# Reshaping a nanobody against a YCII-related protein

The target is a YCII-related domain-containing protein from Pseudomonadota, possibly one domain of a longer chain.

Target sequence: MPFSAPYVLIASMDVALEHERLFNEIYDEHAAHLASVPGVRKVTRMKGQPFRIRIGGELVPMPEPDPIYTAIYEIDDPKVLESEAWAEACEAGRWASEIRQHTRNRKHHIYKISPSEREFSILHTITY

Starting nanobody (VHH): EVQLVESGGGLVQAGGSLRLSCVASGITVSTSSLAWYRQPPGNERDWVATIFRRFATYADSVKGRFTVSRDNAKNTLYLQMNSLEPEDTATYYCWDVLKKIWGQGTLVTVSS

The site spans two helical stretches of the target, Glu29 to Ser36 and Glu84 to Ala89, plus loop residues Pro38 and Ala92. Nothing here has been assayed: all structures and effects on binding are computed. Numbering is sequential along each chain and follows no antibody scheme. Each step modifies the reference, meaning the best design so far.

## Step 1: Phe52Leu

Phe52, in the binder's CDR2, packs against the target's His33, Ser36, Glu88, Ala89 and Ala92. Against the reference, Phe52Leu is predicted to bind less well and is dropped. No reliable pose emerges. Leucine may be too small to bridge the two helices as the ring does.

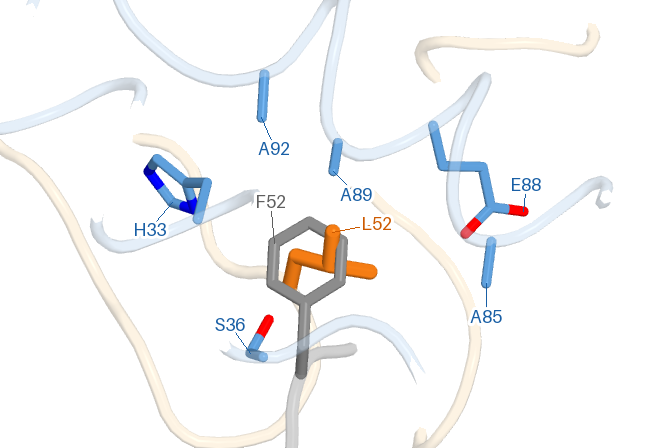
Phe52Leu near target His33, Ser36, Glu88, Ala89 and Ala92, with the old side chain gray, the new one orange and target residues blue. In every panel, a dashed line is a polar contact in that particular model; the text counts only contacts that most of the models share.

## Step 2: Ala56Ile/Val97Tyr

Ala56 in CDR2 grazes the target's Pro38, and Val97 in CDR3 rests on its Ala32. Together, the substitutions should make binding much tighter, and the pair becomes the reference.

Tyr97 covers target Ala32, Ala35 and Ser36, while Ile56 makes no lasting contact. Target His33 also trades binder Phe52 for Leu98. A ring lying over small helical residues plausibly buries more surface, but this step cannot apportion the credit.

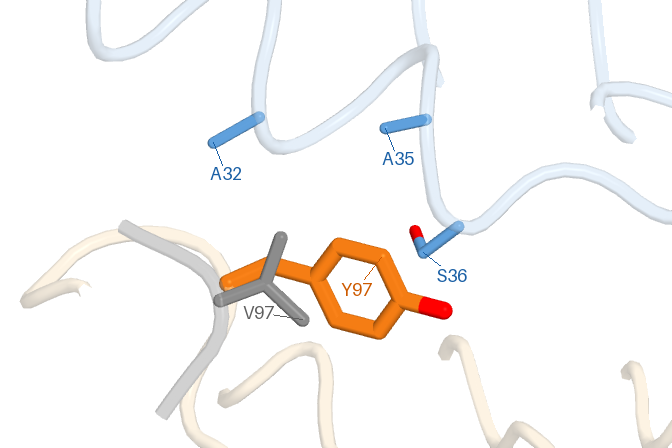
Val97Tyr with target Ala32, Ala35 and Ser36.

## Step 3: Thr57Ser

Thr57 in CDR2 lies against the target's Pro38. In the Thr57Ser variant, predicted recognition improves, so serine is carried forward. It touches the same proline, and the contacts do not explain the gain.

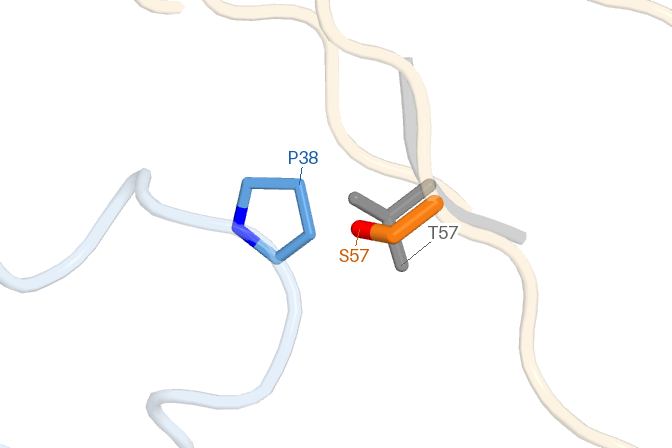
Thr57Ser beside target Pro38.

## Step 4: Phe55Leu

Phe55 in CDR2 sits among the target's Pro38, Glu84, Ala85 and Glu88. Computed binding strength for Phe55Leu is far below the reference. The nanobody docks differently, with Leu55 on target Ala32 and His33. The flat ring probably helps fix the original orientation.

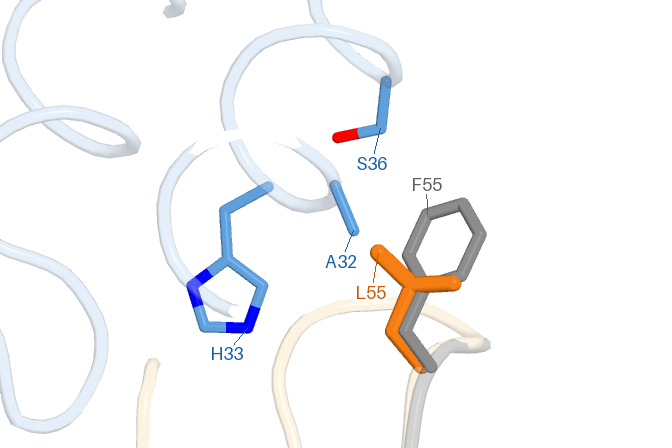
Phe55Leu in an overlay, with target Ala32, His33 and Ser36.

## Step 5: Thr50Asn/Ser57Arg

In CDR2, Thr50 touches the target's Ser36 and Ser57 its Pro38. The pair is predicted to be much worse than the reference.

Asn50 hydrogen-bonds to the backbone of target Ser36. Arg57 keeps the Pro38 contact and forms a salt bridge with target Asp76, but also approaches the positively charged Arg41. Repulsion, or the cost of stripping water from polar groups, could outweigh the new bonds. Neither substitution can be blamed alone.

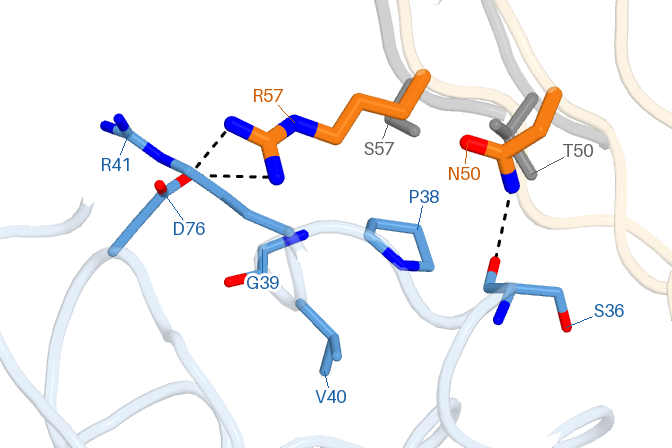
Thr50Asn/Ser57Arg near target Ser36, Pro38, Arg41 and Asp76.

## Step 6: Arg54Thr

Arg54 in CDR2 forms salt bridges with the target's Glu84 and Glu88. Introducing Arg54Thr should weaken binding greatly. The pose changes, and Thr54 finds no stable partner. Short and neutral, threonine likely lacks both the reach and the charge this acidic patch calls for.

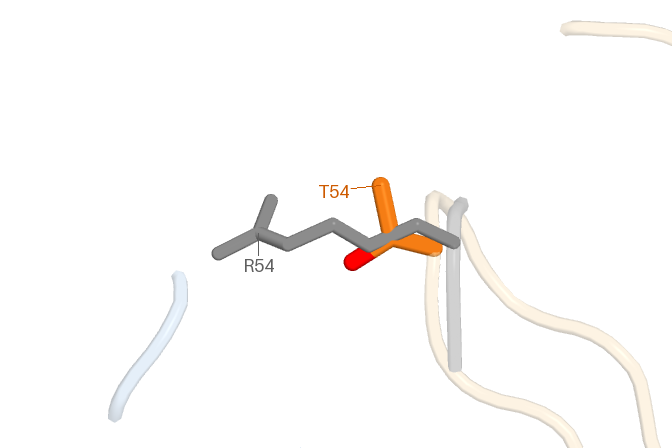
Arg54Thr in an overlay, with no target residue drawn.

## Step 7: Ile56Leu/Tyr97Trp

Ile56 at most brushes the target's Pro38, whereas Tyr97 covers its Ala32, Ala35 and Ser36. In the double variant, modelled recognition is far poorer, with no dependable pose. Tryptophan may be too bulky here, although an effect of Leu56 on CDR2 cannot be excluded.

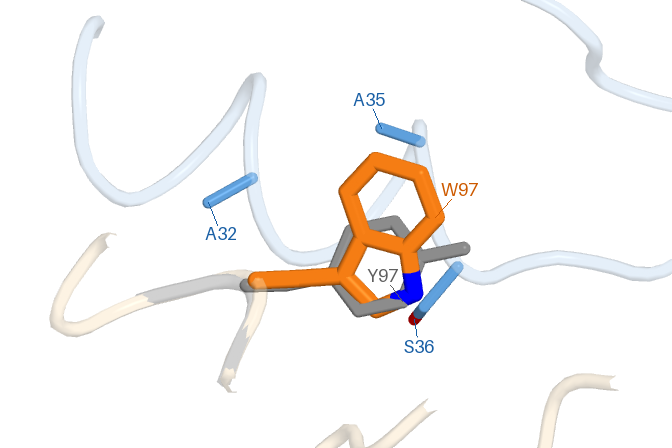
Tyr97Trp in an overlay, with target Ala32, Ala35 and Ser36.

## Step 8: Ser33Asp

The binder's Ser33, in CDR1, hydrogen-bonds to the target's Ser36. Predicted binding strength for Ser33Asp falls far short of the reference, and the complex cannot be placed with confidence. A carboxylate is probably costly to bury where a small neutral hydroxyl fits.

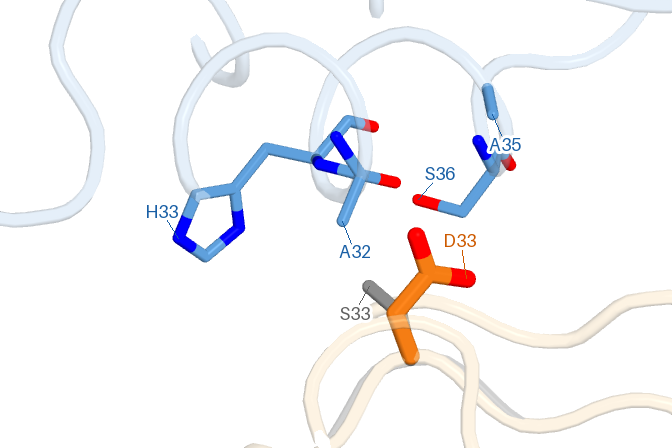
Ser33Asp in an overlay, with target Ala32, His33, Ala35 and Ser36.

## Step 9: Phe55Tyr

Phe55 contacts the target's Pro38, Glu84, Ala85 and Glu88. Phe55Tyr is predicted to be about equivalent to the reference, which keeps phenylalanine. Tyrosine preserves these contacts and adds a hydrogen bond to Glu88. That bond may merely replace one to water, leaving the ring as the useful part.

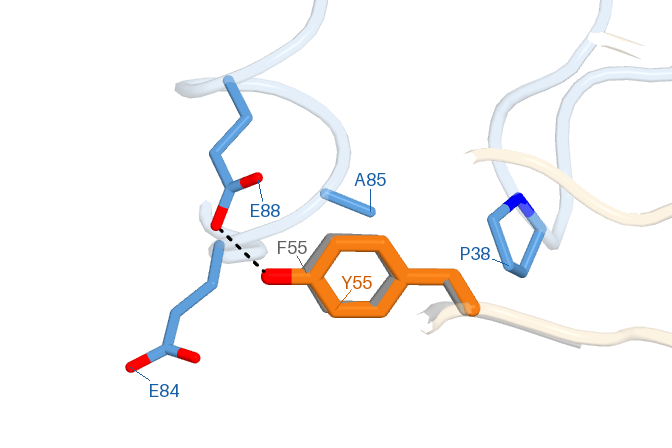
Phe55Tyr among target Pro38, Glu84, Ala85 and Glu88.

## Step 10: Phe55Leu/Leu98Ser

Phe55 lies between the target's Pro38 and its acidic helix, while Leu98 in CDR3 packs against target Ala32 and His33. Making both substitutions should leave binding much weaker.

In an altered pose, Leu55 meets target His33 and Ser98 has no consistent contact. Phe55Leu alone already carries a large predicted penalty, so little can be learned about serine.

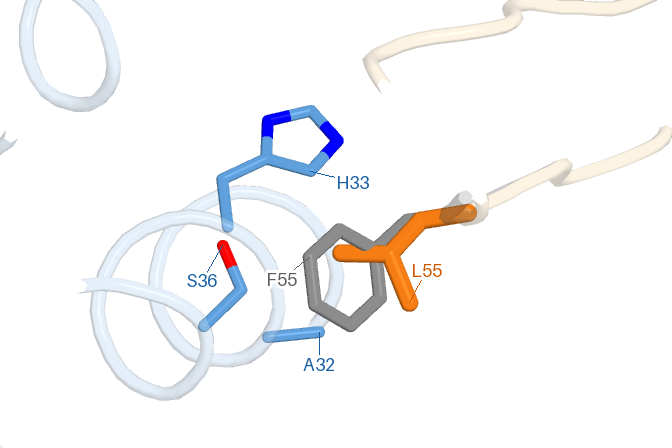
Phe55Leu in an overlay, with target Ala32, His33 and Ser36.

## Step 11: Leu98Thr

Leu98 presents a purely hydrocarbon surface to the target's Ala32 and His33. In the Leu98Thr variant, computed recognition is far poorer, and no trustworthy pose is found. The shorter side chain, its hydroxyl, or both could be responsible.

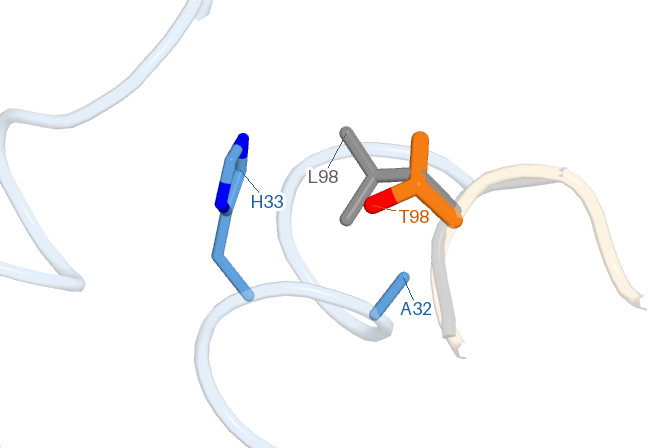
Leu98Thr in an overlay, with target Ala32 and His33.

## Step 12: Leu98Val

The same leucine, on target Ala32 and His33, now becomes valine. Predicted binding strength is higher than for the reference, and Val98 is adopted.

Valine keeps both contacts and adds target Glu29. Binder Ser33 regains a hydrogen bond to target His33 seen in the starting design, while Phe52 leaves target Ser36. Because valine and threonine have nearly the same shape, the trouble in step 11 was probably polarity. A compact nonpolar group seems to suit this spot.

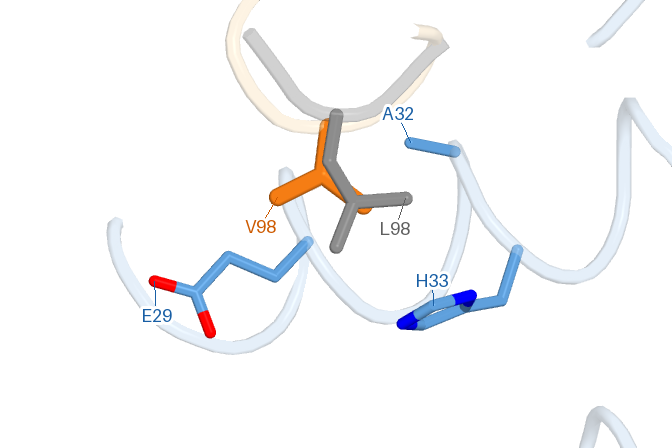
Leu98Val with target Glu29, Ala32 and His33.

## Step 13: Phe55Leu/Tyr97Val

Phe55 engages the target's Pro38, Glu84, Ala85 and Glu88, and Tyr97 its Ala32, Ala35 and Ser36. Against the reference, the pair is predicted to be much worse, with no credible pose. Losing a ring from each of two loops may leave too little packing, though Phe55Leu could account for the drop alone.

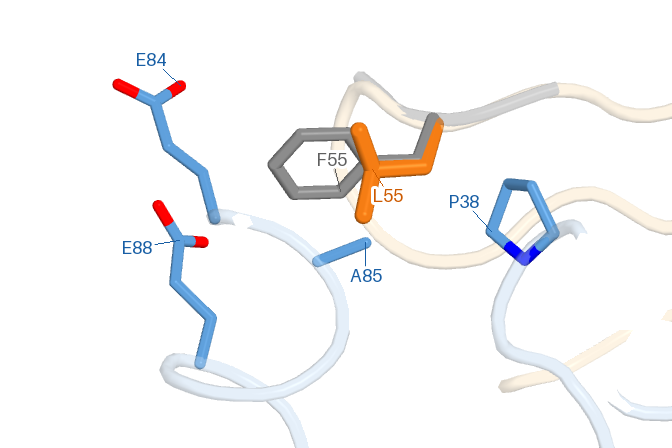
Phe55Leu in an overlay, with target Pro38, Glu84, Ala85 and Glu88.

## Step 14: Tyr97Phe

Tyr97 lies across the target's Ala32, Ala35 and Ser36. Removing its hydroxyl with Tyr97Phe should make little difference to binding, so tyrosine stays. Phenylalanine touches the same residues, suggesting that the ring does the work.

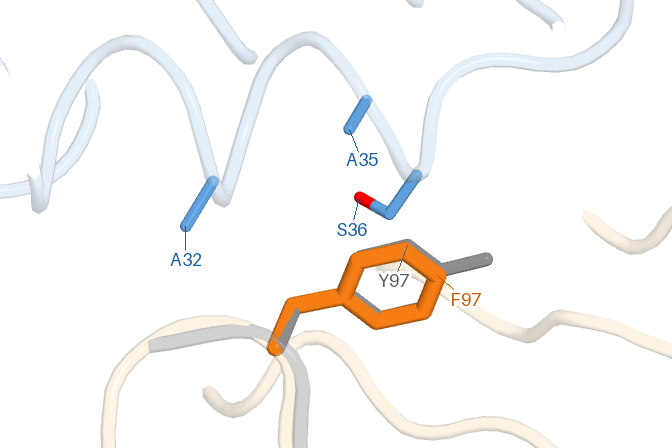
Tyr97Phe with target Ala32, Ala35 and Ser36.

## Step 15: Tyr97Val/Val98Ala

Together, Tyr97 and Val98 cover the target's Glu29, Ala32, His33, Ala35 and Ser36. In the double variant, predicted recognition is much poorer.

Val97 reaches only target Ala32, and Ala98 merely skims Glu29 and Ala32. Binder Phe52 picks up target His33 and Ser36, while Arg53 loses its packing against target Glu88. Shrinking both side chains probably leaves CDR3 with too little grip on the helix.

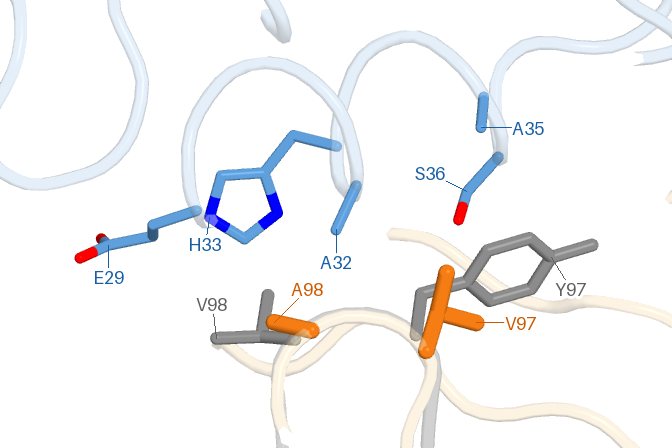
Tyr97Val/Val98Ala with target Glu29, Ala32, His33, Ala35 and Ser36.

## Step 16: Phe55Ile

Phe55 nestles against the target's Pro38, Glu84, Ala85 and Glu88. Modelled binding strength for Phe55Ile is far lower than for the reference. As with leucine, the pose shifts and the side chain lands on target Ala32 and His33. Since tyrosine is tolerated, this position appears to need aromatic shape as well as hydrophobicity.

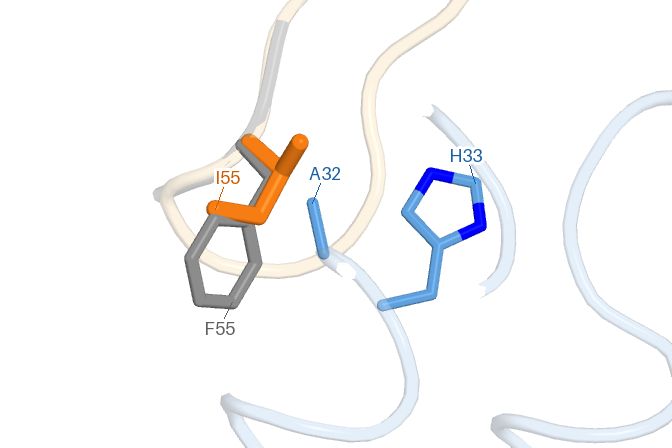
Phe55Ile in an overlay, with target Ala32 and His33.

## Step 17: Tyr97Val

Tyr97, spanning the target's Ala32, Ala35 and Ser36, returns to valine with no accompanying substitution. The variant is predicted to bind less well than the reference and is not kept.

Val97 retains only target Ala32. Binder Ser33 loses its hydrogen bond to target His33, and Phe52 regains target Ser36. This supports a role for the ring in the gain at step 2. The loss is milder than in step 15, implying that Val98Ala adds a cost there.

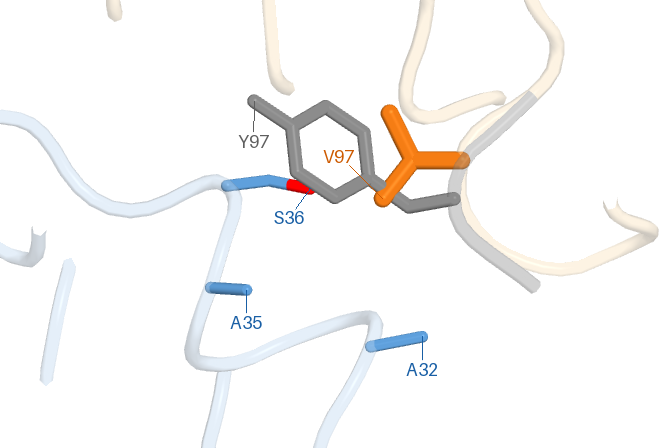
Tyr97Val with target Ala32, Ala35 and Ser36.

## The resulting design

The best design is the reference from step 12, carrying Ala56Ile/Thr57Ser/Val97Tyr/Leu98Val. It is predicted to bind far better than the starting nanobody, and its interface is modelled with confidence.

Final sequence: EVQLVESGGGLVQAGGSLRLSCVASGITVSTSSLAWYRQPPGNERDWVATIFRRFISYADSVKGRFTVSRDNAKNTLYLQMNSLEPEDTATYYCWDYVKKIWGQGTLVTVSS

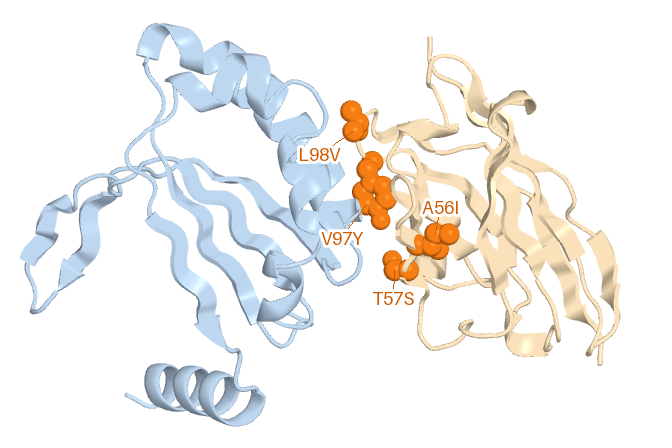
The final complex, with the target pale blue, the binder pale orange and side chains that differ from the start as orange spheres.

## What this target wants

The predictions favor aromatic rings at three binder positions: phenylalanine at 52 against target Glu88, Ala89 and Ala92; phenylalanine or tyrosine at 55 between target Pro38 and the acidic helix; and tyrosine or phenylalanine at 97 over target Ala32, Ala35 and Ser36. Position 98 does best with compact, nonpolar valine.

They also favor Arg54 facing target Glu84 and Glu88, and small, neutral serines at binder positions 33 and 57. Arg53 adds a salt bridge to target Glu88 and Thr50 packs on target Ser36, but neither is varied alone, nor is Ile56.

The models argue against aliphatic replacements for the rings, threonine at 54 or 98, and aspartate at 33. Thr50Asn/Ser57Arg and Ile56Leu/Tyr97Trp are disfavored as pairs. Extra hydrogen bonds or salt bridges do not guarantee a predicted gain here, where close packing on small helical residues and the existing charge pairing seem to matter most.